Target, an extracellular HAF-family repeat from Kibdelosporangium aridum: MITGTVQQGSVSYAVRWERNGSITKLDALPGGQSAEGTEINDTGMIVGWSLDAGGESRPVRWAADGSVTDLGVLRGHVWGYAEAVSNNGMAVGRSIGTNVRGVRWSR

Starting nanobody: QVQLQESGGGLVQPGGSLRLSCAASGSISSLRPTGWYRQPPGKQREWVATILSSGSLAYADSVKGRFAISRDNAKNTVYLQMNDLKPEDTAVYYCNANSRSYRSWGQGTQVTVSS

Co-folded model of the target and the binder:
Amino acid sequence: MITGTVQQGSVSYAVRWERNGSITKLDALPGGQSAEGTEINDTGMIVGWSLDAGGESRPVRWAADGSVTDLGVLRGHVWGYAEAVSNNGMAVGRSIGTNVRGVRWSR
Amino acid sequence: QVQLQESGGGLVQPGGSLRLSCAASGSISSLRPTGWYRQPPGKQREWVATILSSGSLAYADSVKGRFAISRDNAKNTVYLQMNDLKPEDTAVYYCNANSRSYRSWGQGTQVTVSS
Repeated sequence: MITGTVQQGSVSYAVRWERNGSITKLDALPGGQSAEGTEINDTGMIVGWSLDAGGESRPVRWAADGSVTDLGVLRGHVWGYAEAVSNNGMAVGRSIGTNVRGVRWSR
Repeated sequence: QVQLQESGGGLVQPGGSLRLSCAASGSISSLRPTGWYRQPPGKQREWVATILSSGSLAYADSVKGRFAISRDNAKNTVYLQMNDLKPEDTAVYYCNANSRSYRSWGQGTQVTVSS
């Protein structure tokens, strides 16, 4: 399985290419108009980012069933990105506001 | 750090149009995302529009269909074309530029929609 981003007109969405050759669309956060899948693990979990309803890039995780979770950012920060995910579901990325911090999200 | 400079604000009658510009200077790599926000009198800053490095666009519901965001990468400039302006669009408009490492804001430009 692999992940990526598909451009459709003026919006983009995250996808998972399944082993059988089919494509699964991964939904953005509620009210979010675009998203990007960055890395996938062996269980089909994907991390990346999604716009939220306020146009901010949020670090997200998509479960194998396609459900999306906003991973959150540090207190006082505004946006972020999830950049890698382990096979046990731990994710790492960045949290951004007045400064930038590397962050980890547990399963 | 990037510096941002908004221009193009002013006084306009309802139904009119304005084009805002946001010129970036300083060291810039790819922008992600870049957008416009506004602060109406006595209210909190609210999101207006975003353009992603991919070119994907997003708009707040209150401006969708009336406003258009665009970018000229050669000039490091982002635009907001505002059509069919309404009194509710009166605000100070701010652009921002995001990178994976920082967010920059401009000083703001006043848009006033009044008869």

The site comprised several target strands and adjoining loops. The binder's CDR2 lay against target Gln7, Ser10, Val11, Gln33, Trp49 and Leu51, and its CDR3 against Glu56, Trp79, Tyr81 and Glu83. From the binder's framework, Trp47 covered target Ala53 to Gly55, and Tyr37 hydrogen-bonded to Glu56. Numbering is sequential along each chain. All structures and effects on binding were computed, not measured. The starting design served as the first running best.

L57H replaced a CDR2 leucine that rested against target Ser10 and shared a backbone hydrogen bond with it. The predicted effect on binding was a loss, and the variant could not be placed reliably. Since histidine can make the same backbone bond, its polar ring may have fitted less well than an aliphatic chain.

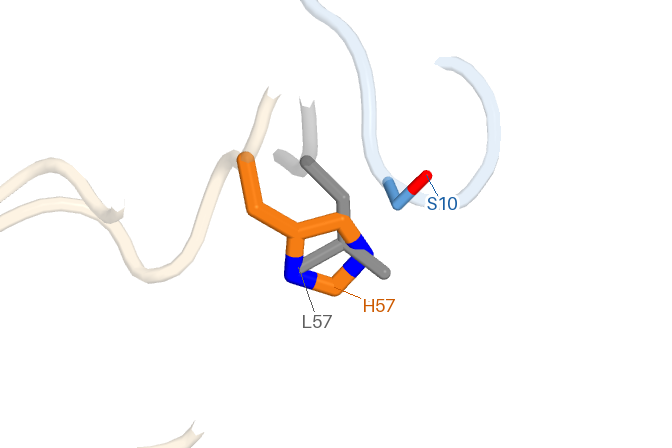
L57H beside target Ser10, with the old side chain gray, the new one orange and target residues blue. These views use one predicted model apiece and draw its polar contacts as dashes; the text goes by what most predictions agree on, which may be fewer bonds.

A58H/S99W/R103M altered Ala58, which touched target Gln33; Ser99, which grazed Trp79; and Arg103, which met Trp79 and formed a salt bridge with Glu56. Predicted binding deteriorated sharply, leaving the pose uncertain. The two added rings may have crowded the interface, but no mutation was isolated.

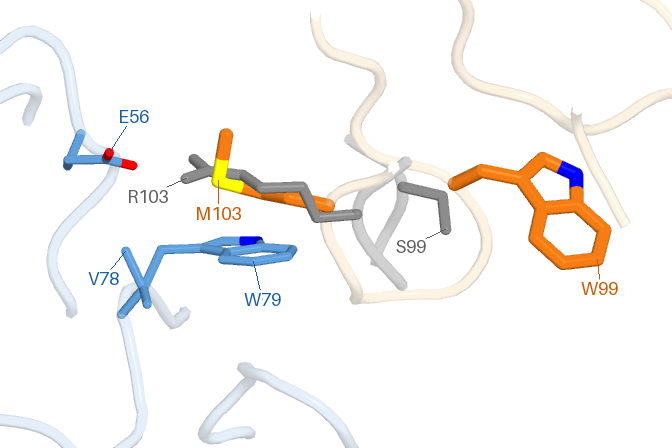
R103M and S99W near target Glu56 and Trp79, overlaid on the earlier pose.

L52Y/S54E/L57I changed Leu52, which lay against target Trp49 and Leu51; Ser54, in faint contact with Gln7; and Leu57, beside Ser10. Compared with the running best, it produced much looser modelled binding and no dependable pose. Tyrosine may have been too bulky for the hydrophobic patch.

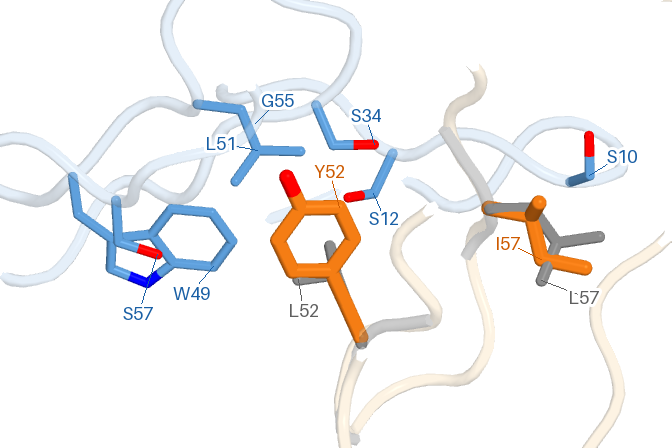
L52Y and L57I near target Ser10, Trp49 and Leu51, overlaid on the earlier pose.

S56T/L57R/N98D replaced Ser56, which hydrogen-bonded to target Gln7 and touched Val11; Leu57, beside Ser10; and Asn98, against Trp79. Computed affinity turned out far lower, with no settled placement. Either new charge may have been costly to bury.

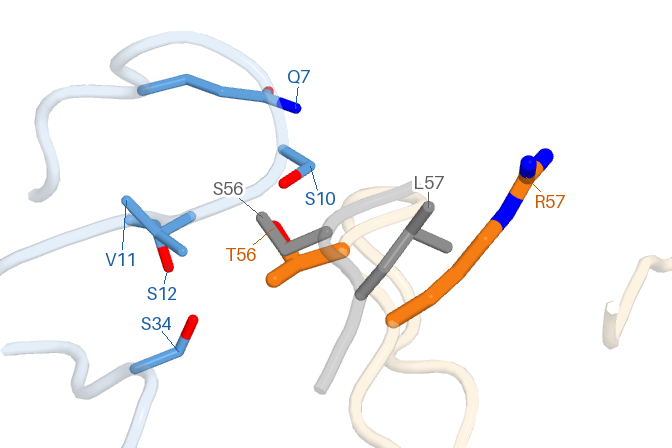
S56T and L57R near target Gln7, Ser10 and Val11.

S56N/L57S/Y59I changed the same two CDR2 residues facing target Gln7, Ser10 and Val11, along with Tyr59, whose backbone bonded to Gln33. The prediction was a loss of binding, and the pose was unresolved. Serine offered less nonpolar surface than leucine, one possible cause among the changes.

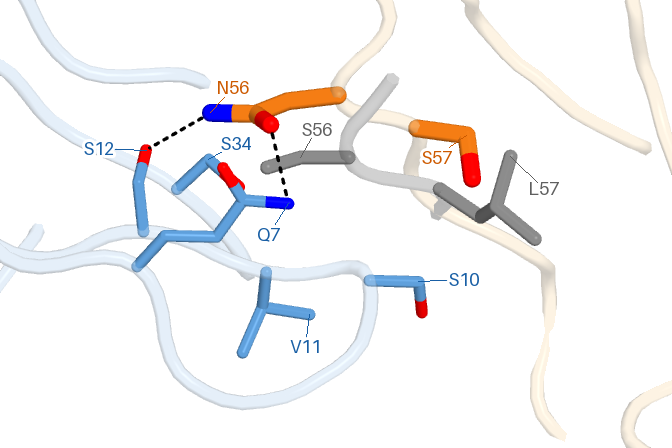
S56N and L57S near target Gln7, Ser10 and Val11.

R103S alone removed the arginine that paired with target Glu56 and leaned on Trp79. Binding was expected to deteriorate greatly. No trustworthy structure emerged, so the contacts could not establish why serine fared poorly.

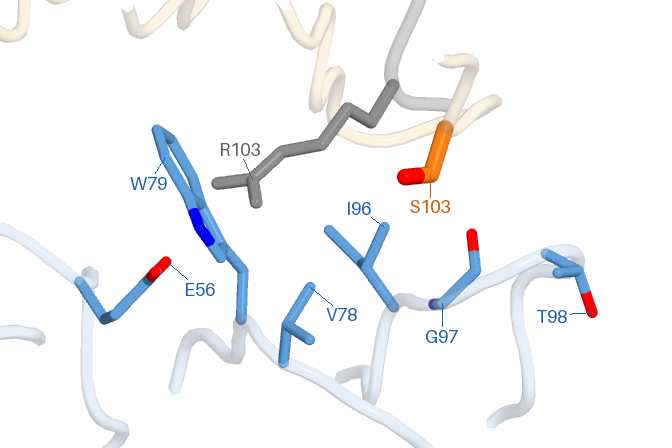
R103S near target Glu56, Trp79 and Ile96.

T50S/N98Y/R100K altered Thr50, which brushed target Gly55; Asn98, against Trp79; and Arg100, which touched Tyr81 and formed a salt bridge with Glu83. It produced much looser predicted binding and an uncertain pose. Lysine kept the charge but perhaps not arginine's bonding geometry, and tyrosine may have lacked room.

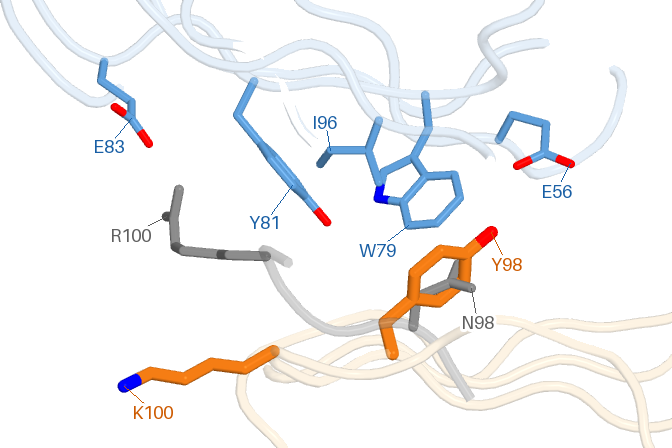
R100K and N98Y near target Trp79, Tyr81 and Glu83, overlaid on the earlier pose.

L52Y/Y59W/R103W put larger aromatics in place of Leu52, against target Trp49 and Leu51; Tyr59, bonded to Gln33; and Arg103, against Glu56 and Trp79. Modelled affinity came out far lower, without a reliable placement. Crowding was a plausible cause, and both variants carrying L52Y had now fallen steeply.

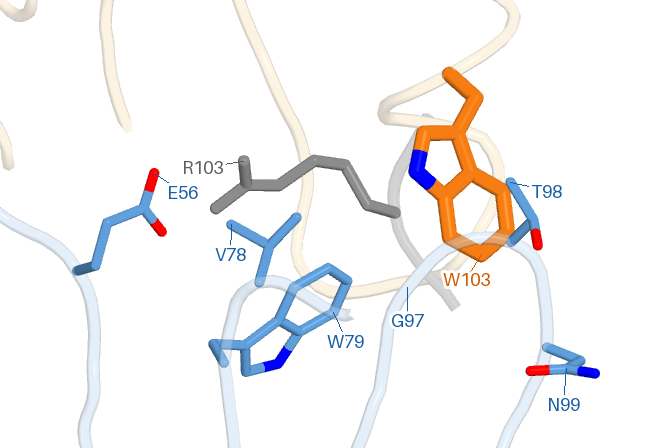
R103W near target Glu56 and Trp79, overlaid on the earlier pose.

R103N exchanged the arginine contacting target Glu56 and Trp79 for a shorter, neutral amide. The binding prediction was a gain, and the variant became the running best. Asn103 lay against target Trp79 and Ile96 and hydrogen-bonded to the Gly97 backbone. Elsewhere in the binder, Asn98 gained a hydrogen bond to target Tyr81, Arg100 added contact with Glu83 and Trp105 reached Trp79, while Tyr37 lost its bond to Glu56. The salt bridge at 103 was thus dispensable, and its removal may have let CDR3 settle better. Why serine had not done likewise remained unclear.

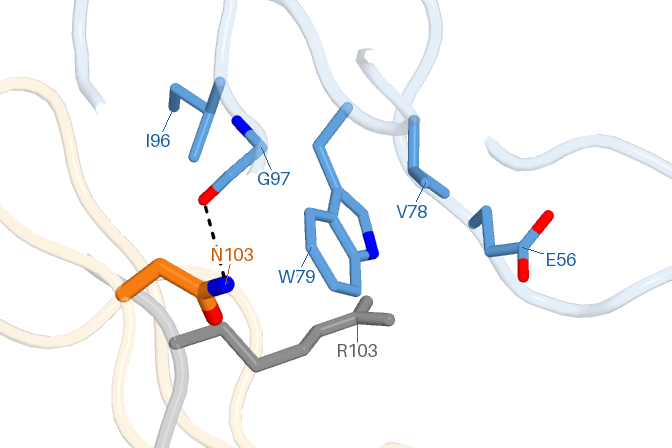
R103N near target Glu56, Trp79, Ile96 and Gly97.

S56G/L57I/A58Q changed Ser56, which now touched target Val11 and hydrogen-bonded to Ser12; Leu57, beside Ser10; and Ala58, against Gln33. Predicted binding improved, and all three mutations were carried forward. Gly56 bonded to target Ser12 through its backbone, and Ile57 kept the Ser10 contacts. Gln58 hydrogen-bonded to the backbones of target Gly31, Gln33 and Asp52 and touched Gly32, Gln33 and Leu51. Binder Thr50 gained contact with target Leu51 and Ser54 a bond to Ser12, while Tyr59 lost its bond to Gln33. Glutamine's reach and its donor and acceptor groups seemed suited to this exposed backbone, though its contribution was not isolated.

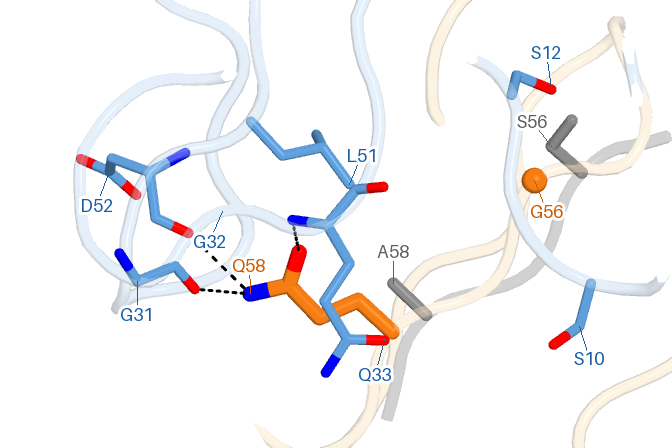
A58Q and S56G near target Ser12, Gly31, Gln33 and Asp52.

G56L added a branched side chain to the glycine whose backbone bonded to target Ser12. Against the running best, it produced far looser computed binding and no credible pose. This single mutation suggested that position 56 had little room or needed a backbone shape easier for glycine.

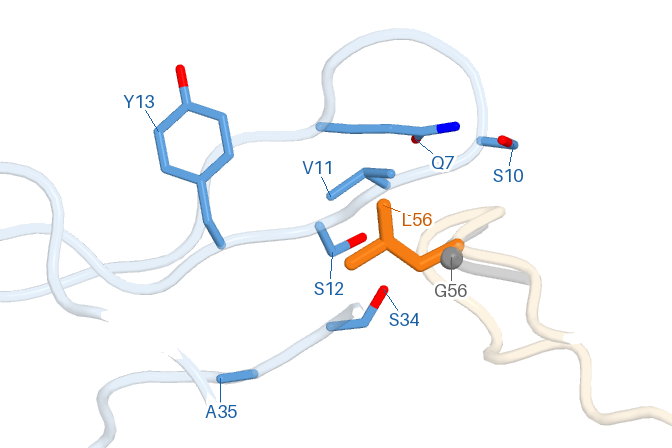
G56L near target Ser10, Val11 and Ser12, overlaid on the earlier pose.

S54L/G55L/N98F replaced Ser54, hydrogen-bonded to target Ser12; Gly55, which skimmed Gln7, Ser10 and Ser12; and Asn98, which touched Trp79 and bonded to Tyr81. Predicted affinity turned out much lower, and the placement was doubtful. The larger, nonpolar side chains could not supply those hydrogen bonds, which probably contributed.

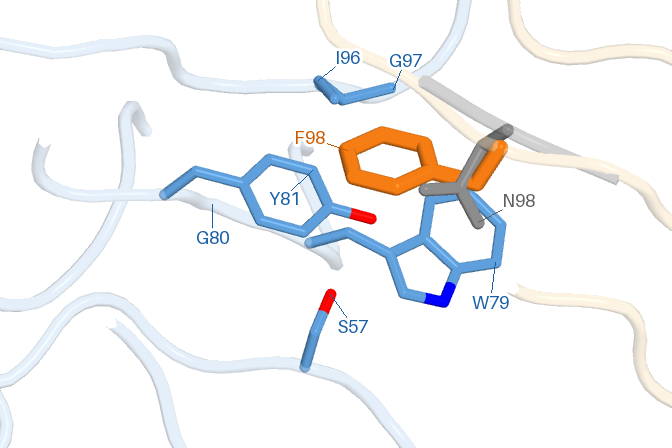
N98F near target Trp79 and Tyr81, overlaid on the earlier pose.

P33Y/R100G/Y102D altered CDR1 Pro33, against target Tyr81; Arg100, which touched Arg94 and paired with Glu83; and Tyr102, marginally in contact with Val100. The computed result was a large loss of binding, with no dependable pose. Removing the salt bridge and adding a ring beside target Tyr81 were both possible causes.

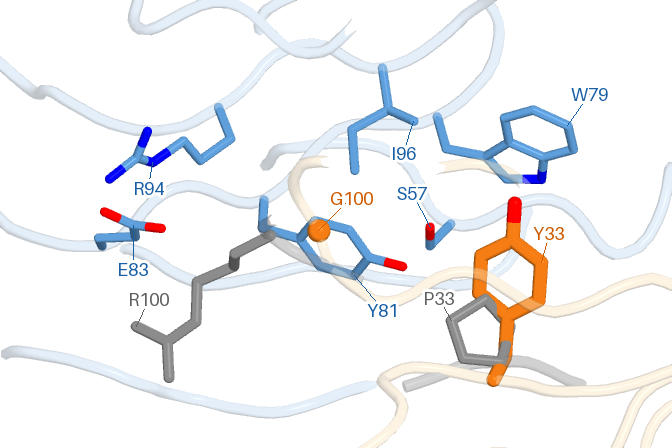
R100G and P33Y near target Tyr81, Glu83 and Arg94, overlaid on the earlier pose.

I57A/S99D/R100N changed Ile57, beside target Ser10; Ser99, which grazed Tyr81, Ile96 and Val100; and Arg100, against Glu83 and Arg94. Binding was predicted to deteriorate. Ala57 kept only the backbone bond to target Ser10, Asp99 made slight contact with Arg94 and Val100, and Asn100 hydrogen-bonded to Arg94 but lost the Glu83 salt bridge. Binder Asn103 also lost its bond to target Gly97. New contacts from binder Pro33 to target Ser57 and from Leu52 to Ser34 apparently did not compensate.

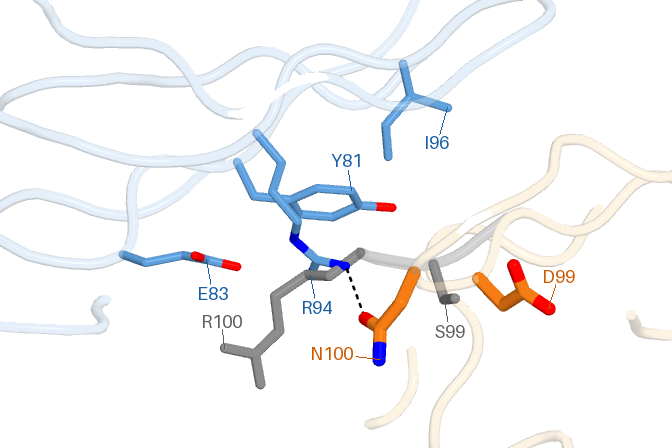
R100N and S99D near target Tyr81, Glu83 and Arg94.

R32V/S99G/R100K replaced CDR1 Arg32, which lay against target Trp49 and Tyr81; Ser99, at the edge of Tyr81, Ile96 and Val100; and Arg100, paired with Glu83. It produced much looser modelled binding and an unresolved pose. Valine may have been too short to cover the two rings, and lysine at 100 again accompanied a decline.

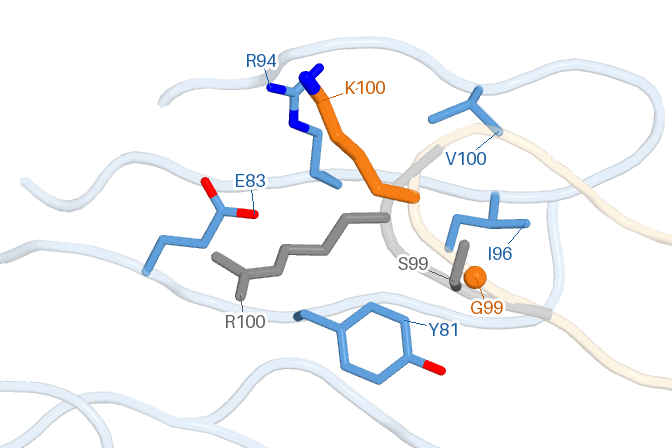
R100K and S99G near target Tyr81, Glu83 and Arg94, overlaid on the earlier pose.

P33N/L52V/N103G changed Pro33, against target Tyr81; Leu52, against Trp49 and Leu51; and Asn103, which touched Trp79 and Ile96 and bonded to Gly97. Predicted affinity turned out far higher, and the variant became the running best. Asn33 contacted target Trp49 and hydrogen-bonded to Tyr81, which proline could not do. Val52 kept both hydrophobic partners, while Gly103 only brushed Ile96, Gly97 and Val100. Binder Tyr37 regained its bond to target Glu56, and Ile57 retained only its backbone bond to Ser10. The new polar contact and reduced bulk may have allowed closer seating, but the mutations were not tested separately.

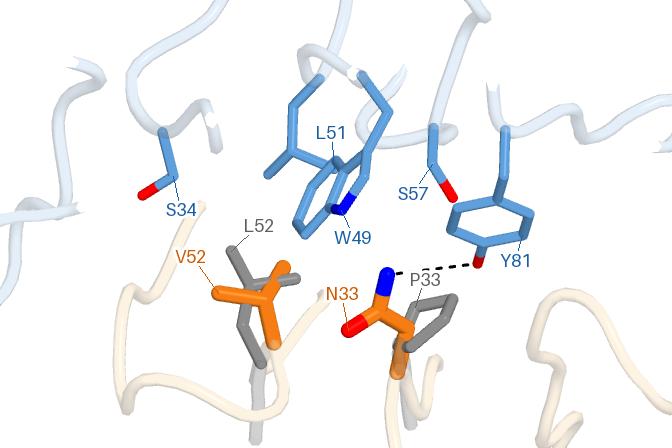
L52V and P33N near target Trp49, Leu51 and Tyr81.

This variant was the best overall. It carried P33N/L52V/S56G/L57I/A58Q/R103G and was predicted to bind far better than the starting design, with a confidently modelled interface.

Final sequence: QVQLQESGGGLVQPGGSLRLSCAASGSISSLRNTGWYRQPPGKQREWVATIVSSGGIQYADSVKGRFAISRDNAKNTVYLQMNDLKPEDTAVYYCNANSRSYGSWGQGTQVTVSS

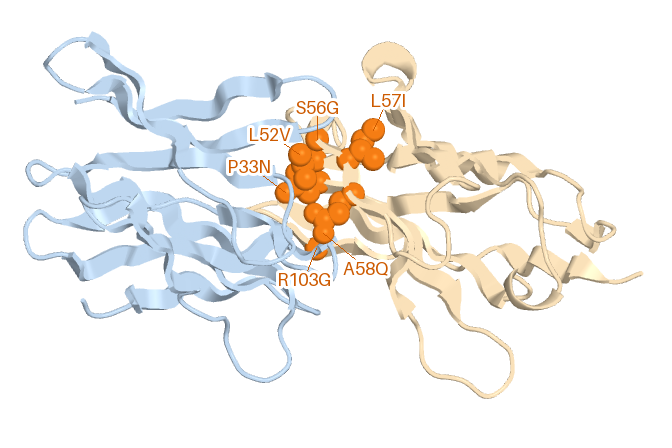
The final complex, with the target pale blue, the binder pale orange and side chains that differ from the start as orange spheres.

In CDR2, the predictions favored a compact aliphatic residue at 52 against target Trp49 and Leu51, serine at 54 bonding to Ser12 and Glu36, glycine at 56, a branched aliphatic residue at 57 with its backbone paired to Ser10, and glutamine at 58 bonding to loop backbone. Around target Trp79 and Tyr81, they favored small amides at binder positions 33 and 98, arginine at 100 for Glu83, and glycine or asparagine at 103, though not serine. The binder's framework also contributed, with Tyr37 bonding to target Glu56, Trp47 covering Gly54 and Gly55, and Trp105 meeting Trp79.

The predictions disfavored leucine at binder position 56 and histidine at 57. Variants with new aromatics at 33, 52, 98 or 103, or without Arg100, also all fared worse, although those changes always came in combination. Overall, the modelled site favored modest side chains and well-placed hydrogen bonds over added bulk.